Fitting a nanobody to a DinB-like protein

How do you cover a surface where aromatic rings and methionines sit among acids and other polar groups? The greasy parts favor burial, while the polar parts need hydrogen-bond partners to replace the water they lose. That is the problem posed by our target, a DinB-like domain-containing protein from Spirochaetota. Every structure and binding outcome here is computed rather than measured.

The target sequence: MAKKSGMRELLAYQLAGHGAHISFAAAVKDFPLELAGRRVPHLEHTAWGLVYHLRIAQWDMLEYARGGEHESLPYPSGYWPKTDGPRDAQEWEQAVRGFGRDLKALQRMVLDPQRDLYAPLRPDSDWSLLQQATMVLDHNAYHVGQLVDLRMLLEVPVRDW

The starting nanobody: QVQLQESGGGLVQAGGSLRLSCATSTHLSNIKLMAWFRQAPGKEREFVAVLLLYNGAKDYANSVKNRFTISRDNAKNTVYLQMNSLKPEDTAVYYCAAANHIGSSVGPEEFDNWGQGTQVTVSS

Folding the sequences together gives this model.
Amino acid sequence: MAKKSGMRELLAYQLAGHGAHISFAAAVKDFPLELAGRRVPHLEHTAWGLVYHLRIAQWDMLEYARGGEHESLPYPSGYWPKTDGPRDAQEWEQAVRGFGRDLKALQRMVLDPQRDLYAPLRPDSDWSLLQQATMVLDHNAYHVGQLVDLRMLLEVPVRDW
Amino acid sequence: QVQLQESGGGLVQAGGSLRLSCATSTHLSNIKLMAWFRQAPGKEREFVAVLLLYNGAKDYANSVKNRFTISRDNAKNTVYLQMNSLKPEDTAVYYCAAANHIGSSVGPEEFDNWGQGTQVTVSS
Repeated sequence: MAKKSGMRELLAYQLAGHGAHISFAAAVKDFPLELAGRRVPHLEHTAWGLVYHLRIAQWDMLEYARGGEHESLPYPSGYWPKTDGPRDAQEWEQAVRGFGRDLKALQRMVLDPQRDLYAPLRPDSDWSLLQQATMVLDHNAYHVGQLVDLRMLLEVPVRDW
Repeated sequence: QVQLQESGGGLVQAGGSLRLSCATSTHLSNIKLMAWFRQAPGKEREFVAVLLLYNGAKDYANSVKNRFTISRDNAKNTVYLQMNSLKPEDTAVYYCAAANHIGSSVGPEEFDNWGQGTQVTVSS
């Protein structure tokens, strides 16, 4: 590119996992489900805890940005699972797929030229789409980093990253 | 540094209502979490309610669910605690607290800034 990419393209590129650090998709790839609920001493969250939280928090931020009817969950309890592991493989797979779907929807939203990146998302908020997209980037990077370290402690490190 | 100022405390009969206010020195958009805690004489400070400011998510201690409501007014940079159906057990100093980070819990250690407190006394 002879000129820098615009703000929208940069946001979408970063959301797609082209930042400095590993993506969610790479961090969960080939995770052995029998370890999803394994507690590690001194760590607050299991792999399922982190995957569930990443899924729900991103979903919540996306739905808030859509501007329709959206009921927030109880904080913090609604943003973390009640159990250490998923009920079954389907629950894990649904969380992983749901995260990916919602991430792509957010990428499309920030690329949409009809969306004003700087306008408030809702009438009673100063919070913009730009702020929401950067919050998703920040939140995803933080918890994906925790998941990478957790995988190392569980002796199933991320490979090929 | 965010400054927090509580008001609205006082003496009220059991079954009555009060609304506490917490005015902040900055726009609420600069704050991630606001919470109310309370401390009765001889007891530890306990969680009452929390509000996640960017989306309005909230939660309450079980002892106050369905009686207390946390809310905000962005134009006034103020967070409220509406307390209904008050009981003598609600007697305490009430503190508002703010944090610029989001965690997995709502303990007092998660909050960076605290108000001075306002007394609520519920008589039988």

Numbering runs sequentially along each chain, not by an antibody scheme. At the start, binder L33, V50, L52 and I102 gather around target Y75. CDR2 reaches target D60, Y64 and W127, while CDR1 touches target M135. Each candidate makes one or more swaps in the best design so far, which we call the template.

1. For the G103I variant, predicted affinity holds about steady. This CDR3 position keeps its backbone hydrogen bond to target Y75, and isoleucine adds packing there. But binder I102 leaves that tyrosine and binder Y54 loses its bond to target D60, perhaps cancelling the gain. The template stays.

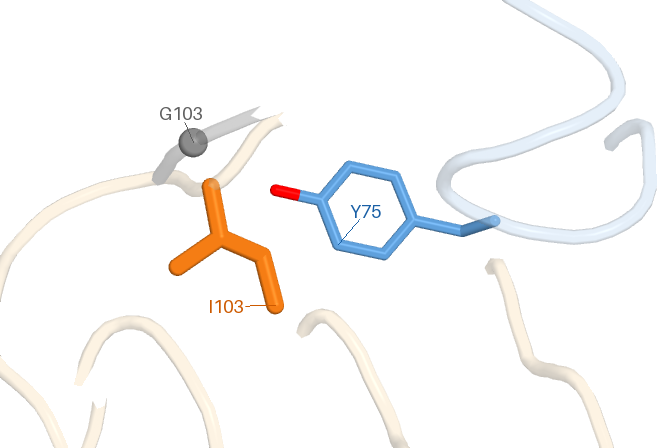
G103I beside target Y75, with the old residue in gray, the new in orange and the target in blue. In every panel, a dashed line is a polar contact in that particular model; the text goes by what most predictions agree on, which may be fewer bonds.

2. We make a different swap, G103F, and the predicted outcome is a decline in binding. Glycine bonds to target Y75 through its backbone, whereas this candidate cannot be placed reliably. The ring may be too bulky here, though no contacts confirm it. We keep glycine.

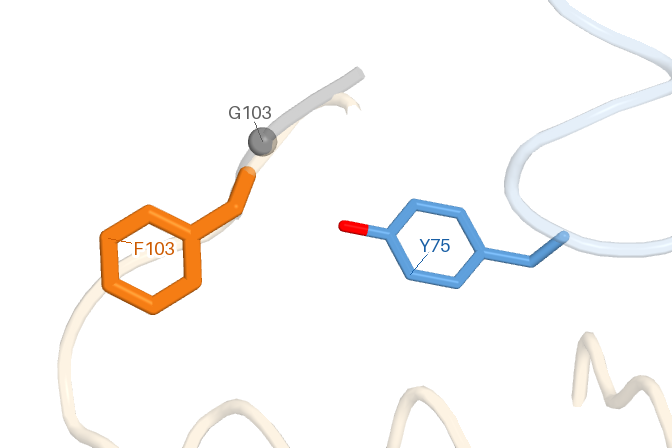
G103F beside target Y75.

3. It would seem that Y54N, N55T, K58R and G103N together leave predicted affinity higher. In CDR2, N54 gives up the tyrosine's contacts with target D60, M61 and Y64, but stays against W127 and hydrogen-bonds to Q132. Binder T55 keeps a bond to target D60, packs against D60, M61 and Y64, and adds a backbone bond to S72. Binder R58 loosens from target Y75, while N103 retains its bond there. Framework R72 gains bonds to target Y64 and D124. A smaller residue at 54 may let the loop settle, but no swap is isolated. All four enter the template.

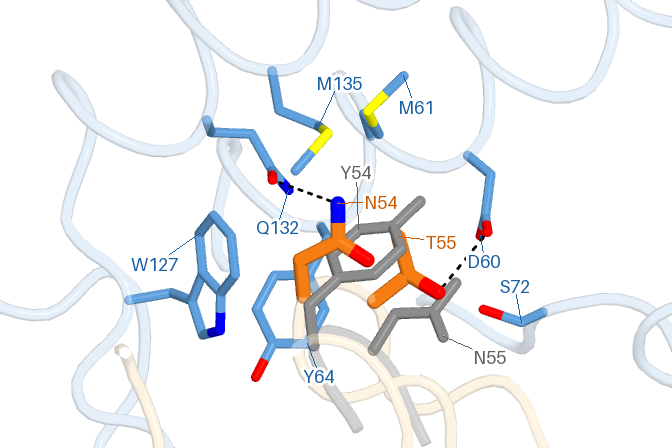
N55T and Y54N among target D60, M61, Y64, S72, W127 and Q132.

4. Next is the binder carrying L28I, which roughly matches the template in predicted binding. In CDR1, leucine grazes target W127 and isoleucine grazes target D126, so little seems to be at stake. We keep leucine.

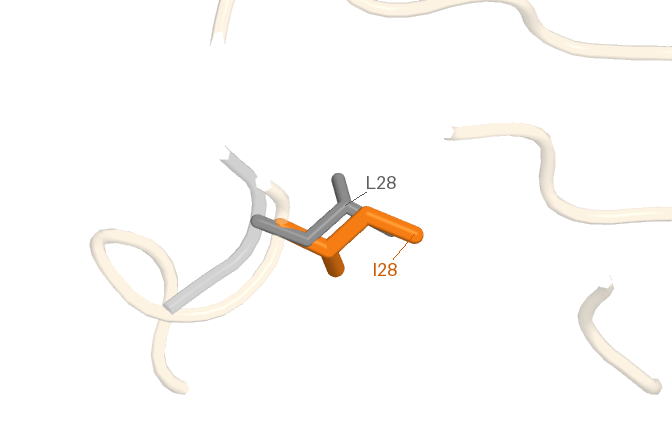
L28I, with no target residue near enough to draw.

5. After N103V, the modelled interface is plausibly as stable as before. The bond to target Y75 survives, as we might expect of one made by the backbone. Elsewhere, binder A57 gains contact with that tyrosine while I102 loses it, among other shifts. The template is unchanged.

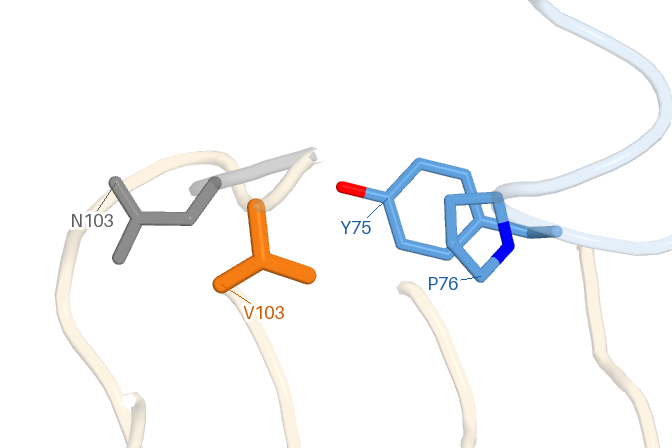
N103V beside target Y75 and P76.

6. For the variant with K32Q and I102F, computed affinity improves. In CDR3, isoleucine rests on target Y75, whereas phenylalanine reaches target M135 and H139, both good partners for an aromatic ring. In CDR1, glutamine largely gives up lysine's packing against target W127 and M135. The ring therefore looks the likelier contributor, but the swaps arrive together, and both go forward.

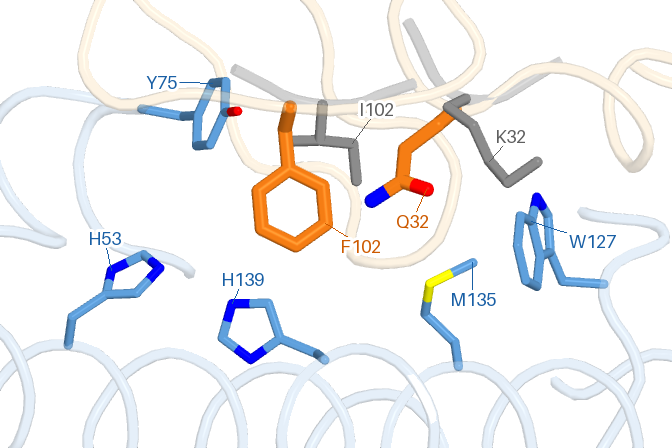
I102F and K32Q among target Y75, W127, M135 and H139.

7. We now make S29A, T55S, N103Y and S104D. The predicted outcome is a steep decline, with no dependable bound structure. In the template, binder S29 meets target D126, W127 and Q131, binder T55 sits against target D60, M61 and Y64, and binder S104 touches target W80. A ring at 103 recalls G103F, but any of these swaps could be responsible. None is kept.

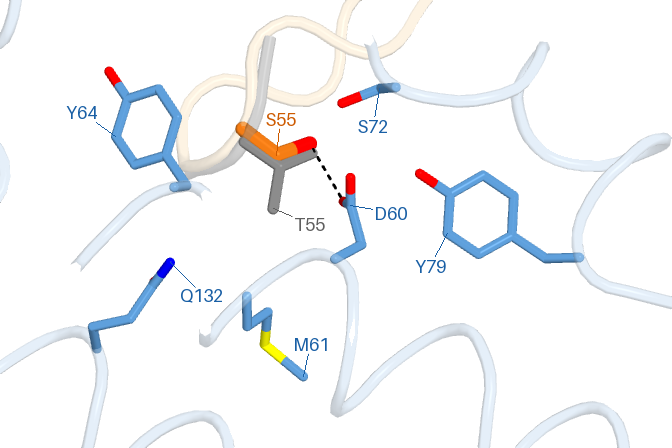
T55S among target D60, M61, Y64, S72 and Y79.

8. Q32L appears to leave predicted affinity higher. Glutamine only brushes target M135, while leucine nestles against both M135 and W127. Binder S104 loses its packing against target W80, yet the candidate still gains. Since this swap comes alone, we can reasonably infer that the greasy patch prefers a nonpolar partner to an amide. L32 joins the template.

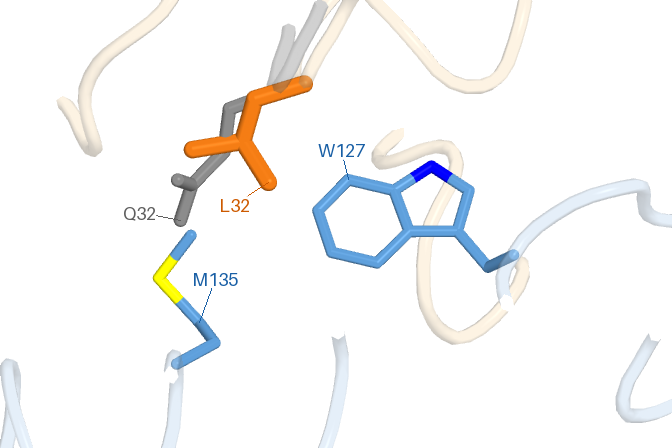
Q32L beside target W127 and M135.

9. Here is the binder carrying L33F, T55N, R58T and N103G, which is predicted to fall far short of the template. Positions 33 and 103 keep their contacts with target Y75. However, binder N55 lacks threonine's packing against target M61, and binder T58 loses the backbone pairing with target Y75. Binder V50 also leaves that ring. These losses may add up, though we cannot apportion them. We discard the set.

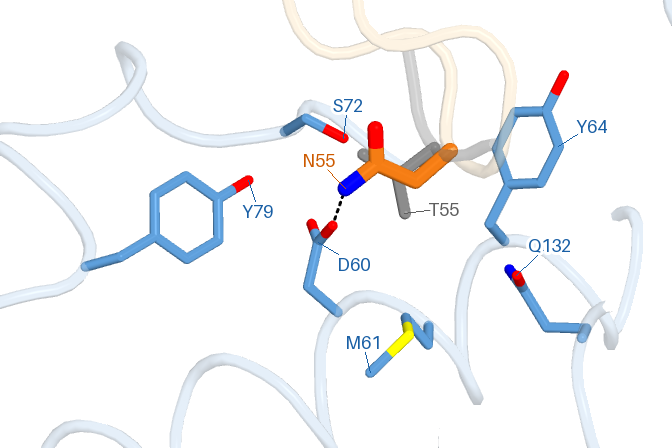
T55N among target D60, M61, Y64, S72 and Y79.

10. After L28F and N54M, the modelled interface is plausibly less stable. Position 28 remains peripheral. Methionine at 54 lies against target M61, W127 and M135, but sacrifices asparagine's hydrogen bonds to Q132. Extra nonpolar contact probably fails to repay that polar loss, although L28F may contribute. The template stands.

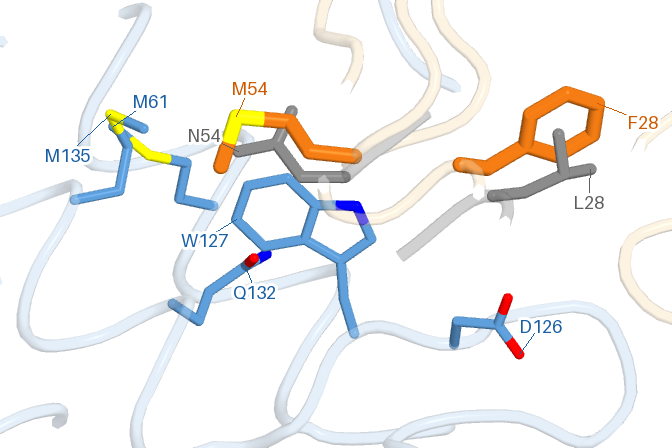
N54M and L28F with target M61, D126, W127, Q132 and M135.

11. For the variant with S105K and V106I, predicted affinity is essentially steady. In CDR3, position 105 skims target P76 either way, and isoleucine sits on that proline as valine does. Binder S104 regains target W80 without evident benefit. Neither swap is adopted.

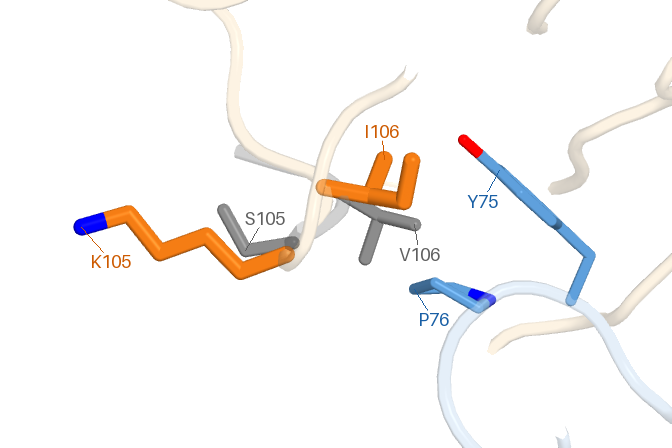
V106I and S105K near target Y75 and P76.

12. We introduce L28G and D59E, and the computed outcome is no real change in binding. The longer CDR2 acid trades target P74 for packing against Y75 and hydrogen bonds to S77. Meanwhile, binder G28 makes no lasting contact, and its neighbor S29 lets go of target D126, W127 and Q131. One loop's gain may offset the other's loss, and the template stays.

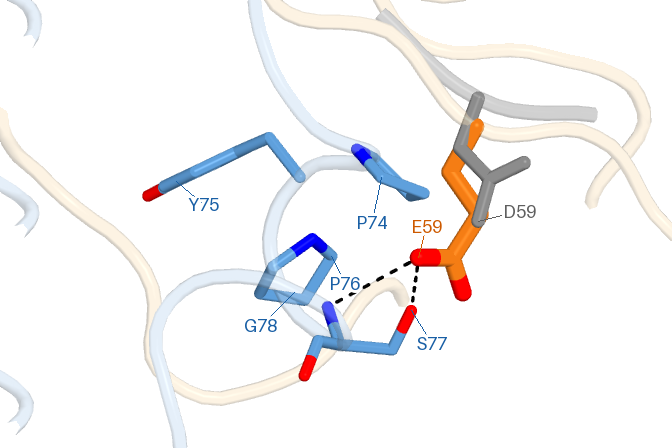
D59E beside target P74, Y75, P76, S77 and G78.

13. It would seem that L53T and F102I leave predicted affinity lower. Threonine in CDR2 turns a glancing contact with target W127 into a hydrogen bond. Isoleucine at 102 keeps target Y75 but no longer reaches M135 or H139. That agrees with candidate 6 in suggesting that the ring matters, though again the swaps are paired. Both are dropped.

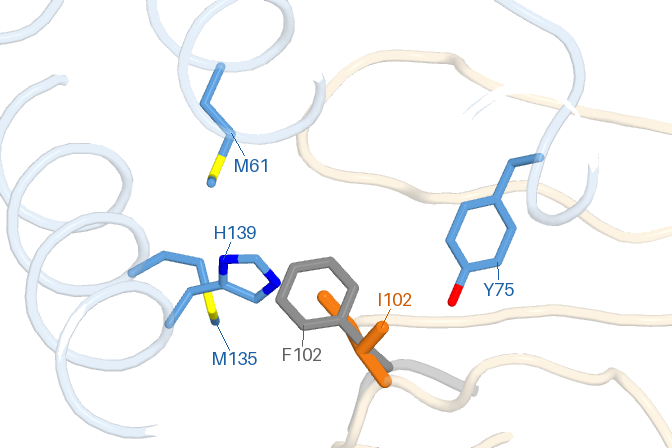
F102I among target M61, Y75, M135 and H139.

14. Now take the binder carrying N103I and S104E, which outperforms the template in predicted binding. Isoleucine preserves the backbone bond to target Y75 and adds packing against Y75 and P76. Where serine makes only faint contact, glutamate hydrogen-bonds to target H45 and leans on W80, despite approaching the like charge of target E44. Isoleucine alone was neutral in an earlier setting, so the gain may depend on glutamate or on the changed surroundings. Both go forward.

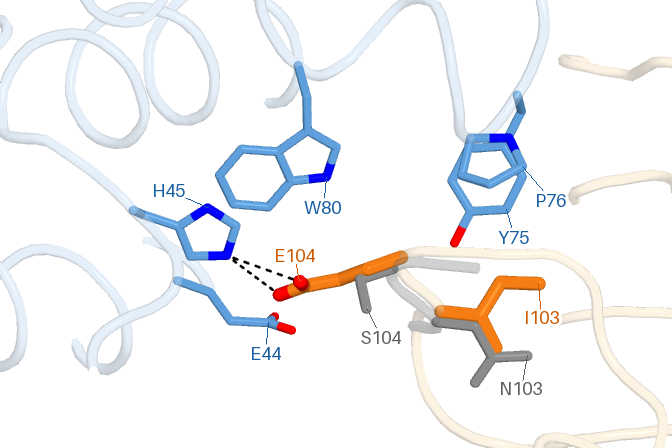
S104E and N103I among target E44, H45, Y75, P76 and W80.

15. After L53A and V106I, the predicted interface is plausibly less stable. Position 106 still rests on target P76, and alanine actually packs against target W127, which leucine only skims. But binder I31 loses its backbone bond to that tryptophan, and binder T55 loses target Y64 and S72. Since V106I was tolerated in candidate 11, we suspect that L53 helps position the loops. We retain the template.

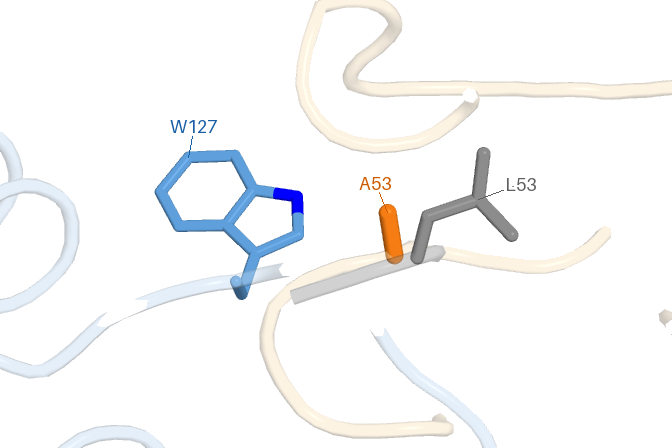
L53A beside target W127.

16. For the variant with L53E, A57S, R58N and I103L, predicted affinity declines. The new CDR2 residues add hydrogen bonds to target S125, D60, Y79 and L73. Yet L103 lacks isoleucine's packing against target Y75 and P76, and binder I31 and T55 suffer the same losses as in candidate 15. The new bonds may not cover those losses plus the cost of shedding water. This candidate is set aside.

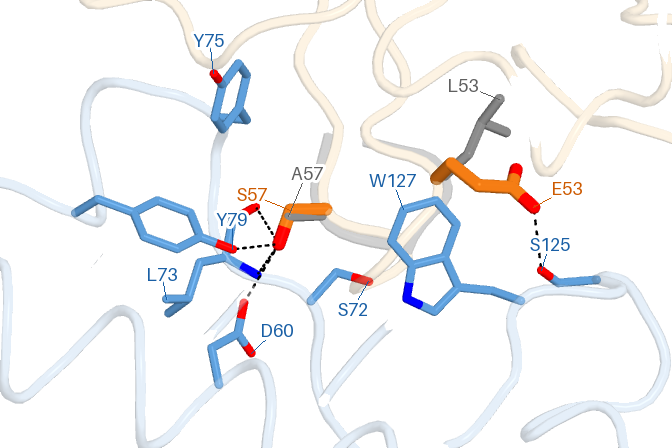
A57S and L53E among target D60, L73, Y75, Y79, S125 and W127.

The best design overall is candidate 14, predicted to bind far better than the start. Relative to that start, it carries K32L, Y54N, N55T, K58R, I102F, G103I and S104E.

Its sequence: QVQLQESGGGLVQAGGSLRLSCATSTHLSNILLMAWFRQAPGKEREFVAVLLLNTGARDYANSVKNRFTISRDNAKNTVYLQMNSLKPEDTAVYYCAAANHFIESVGPEEFDNWGQGTQVTVSS

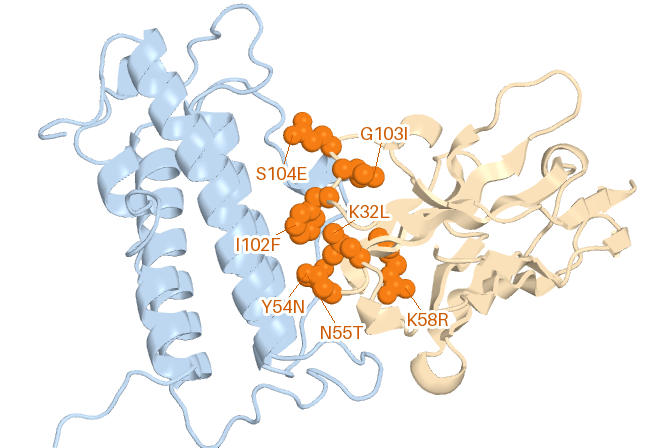
The whole final complex, with the target in pale blue, the binder in pale orange and the changed side chains as orange spheres.

So what does this target want? The predictions favor a nonpolar collar around target Y75, built from binder L33, V50, L52, F102 and I103, with backbone bonds from positions 58 and 103. They favor leucine at 32 against target W127 and M135, and an aromatic ring at 102 reaching target M135 and H139. For polar contacts, they favor asparagine at 54 for target Q132, threonine at 55 for target D60 and, alongside I103, glutamate at 104 for target H45.

The predictions discourage a large ring at 103. More tentatively, because those swaps came in groups, they discourage replacing L53 or T55, or trading the hydrogen bonds of N54 for nonpolar bulk.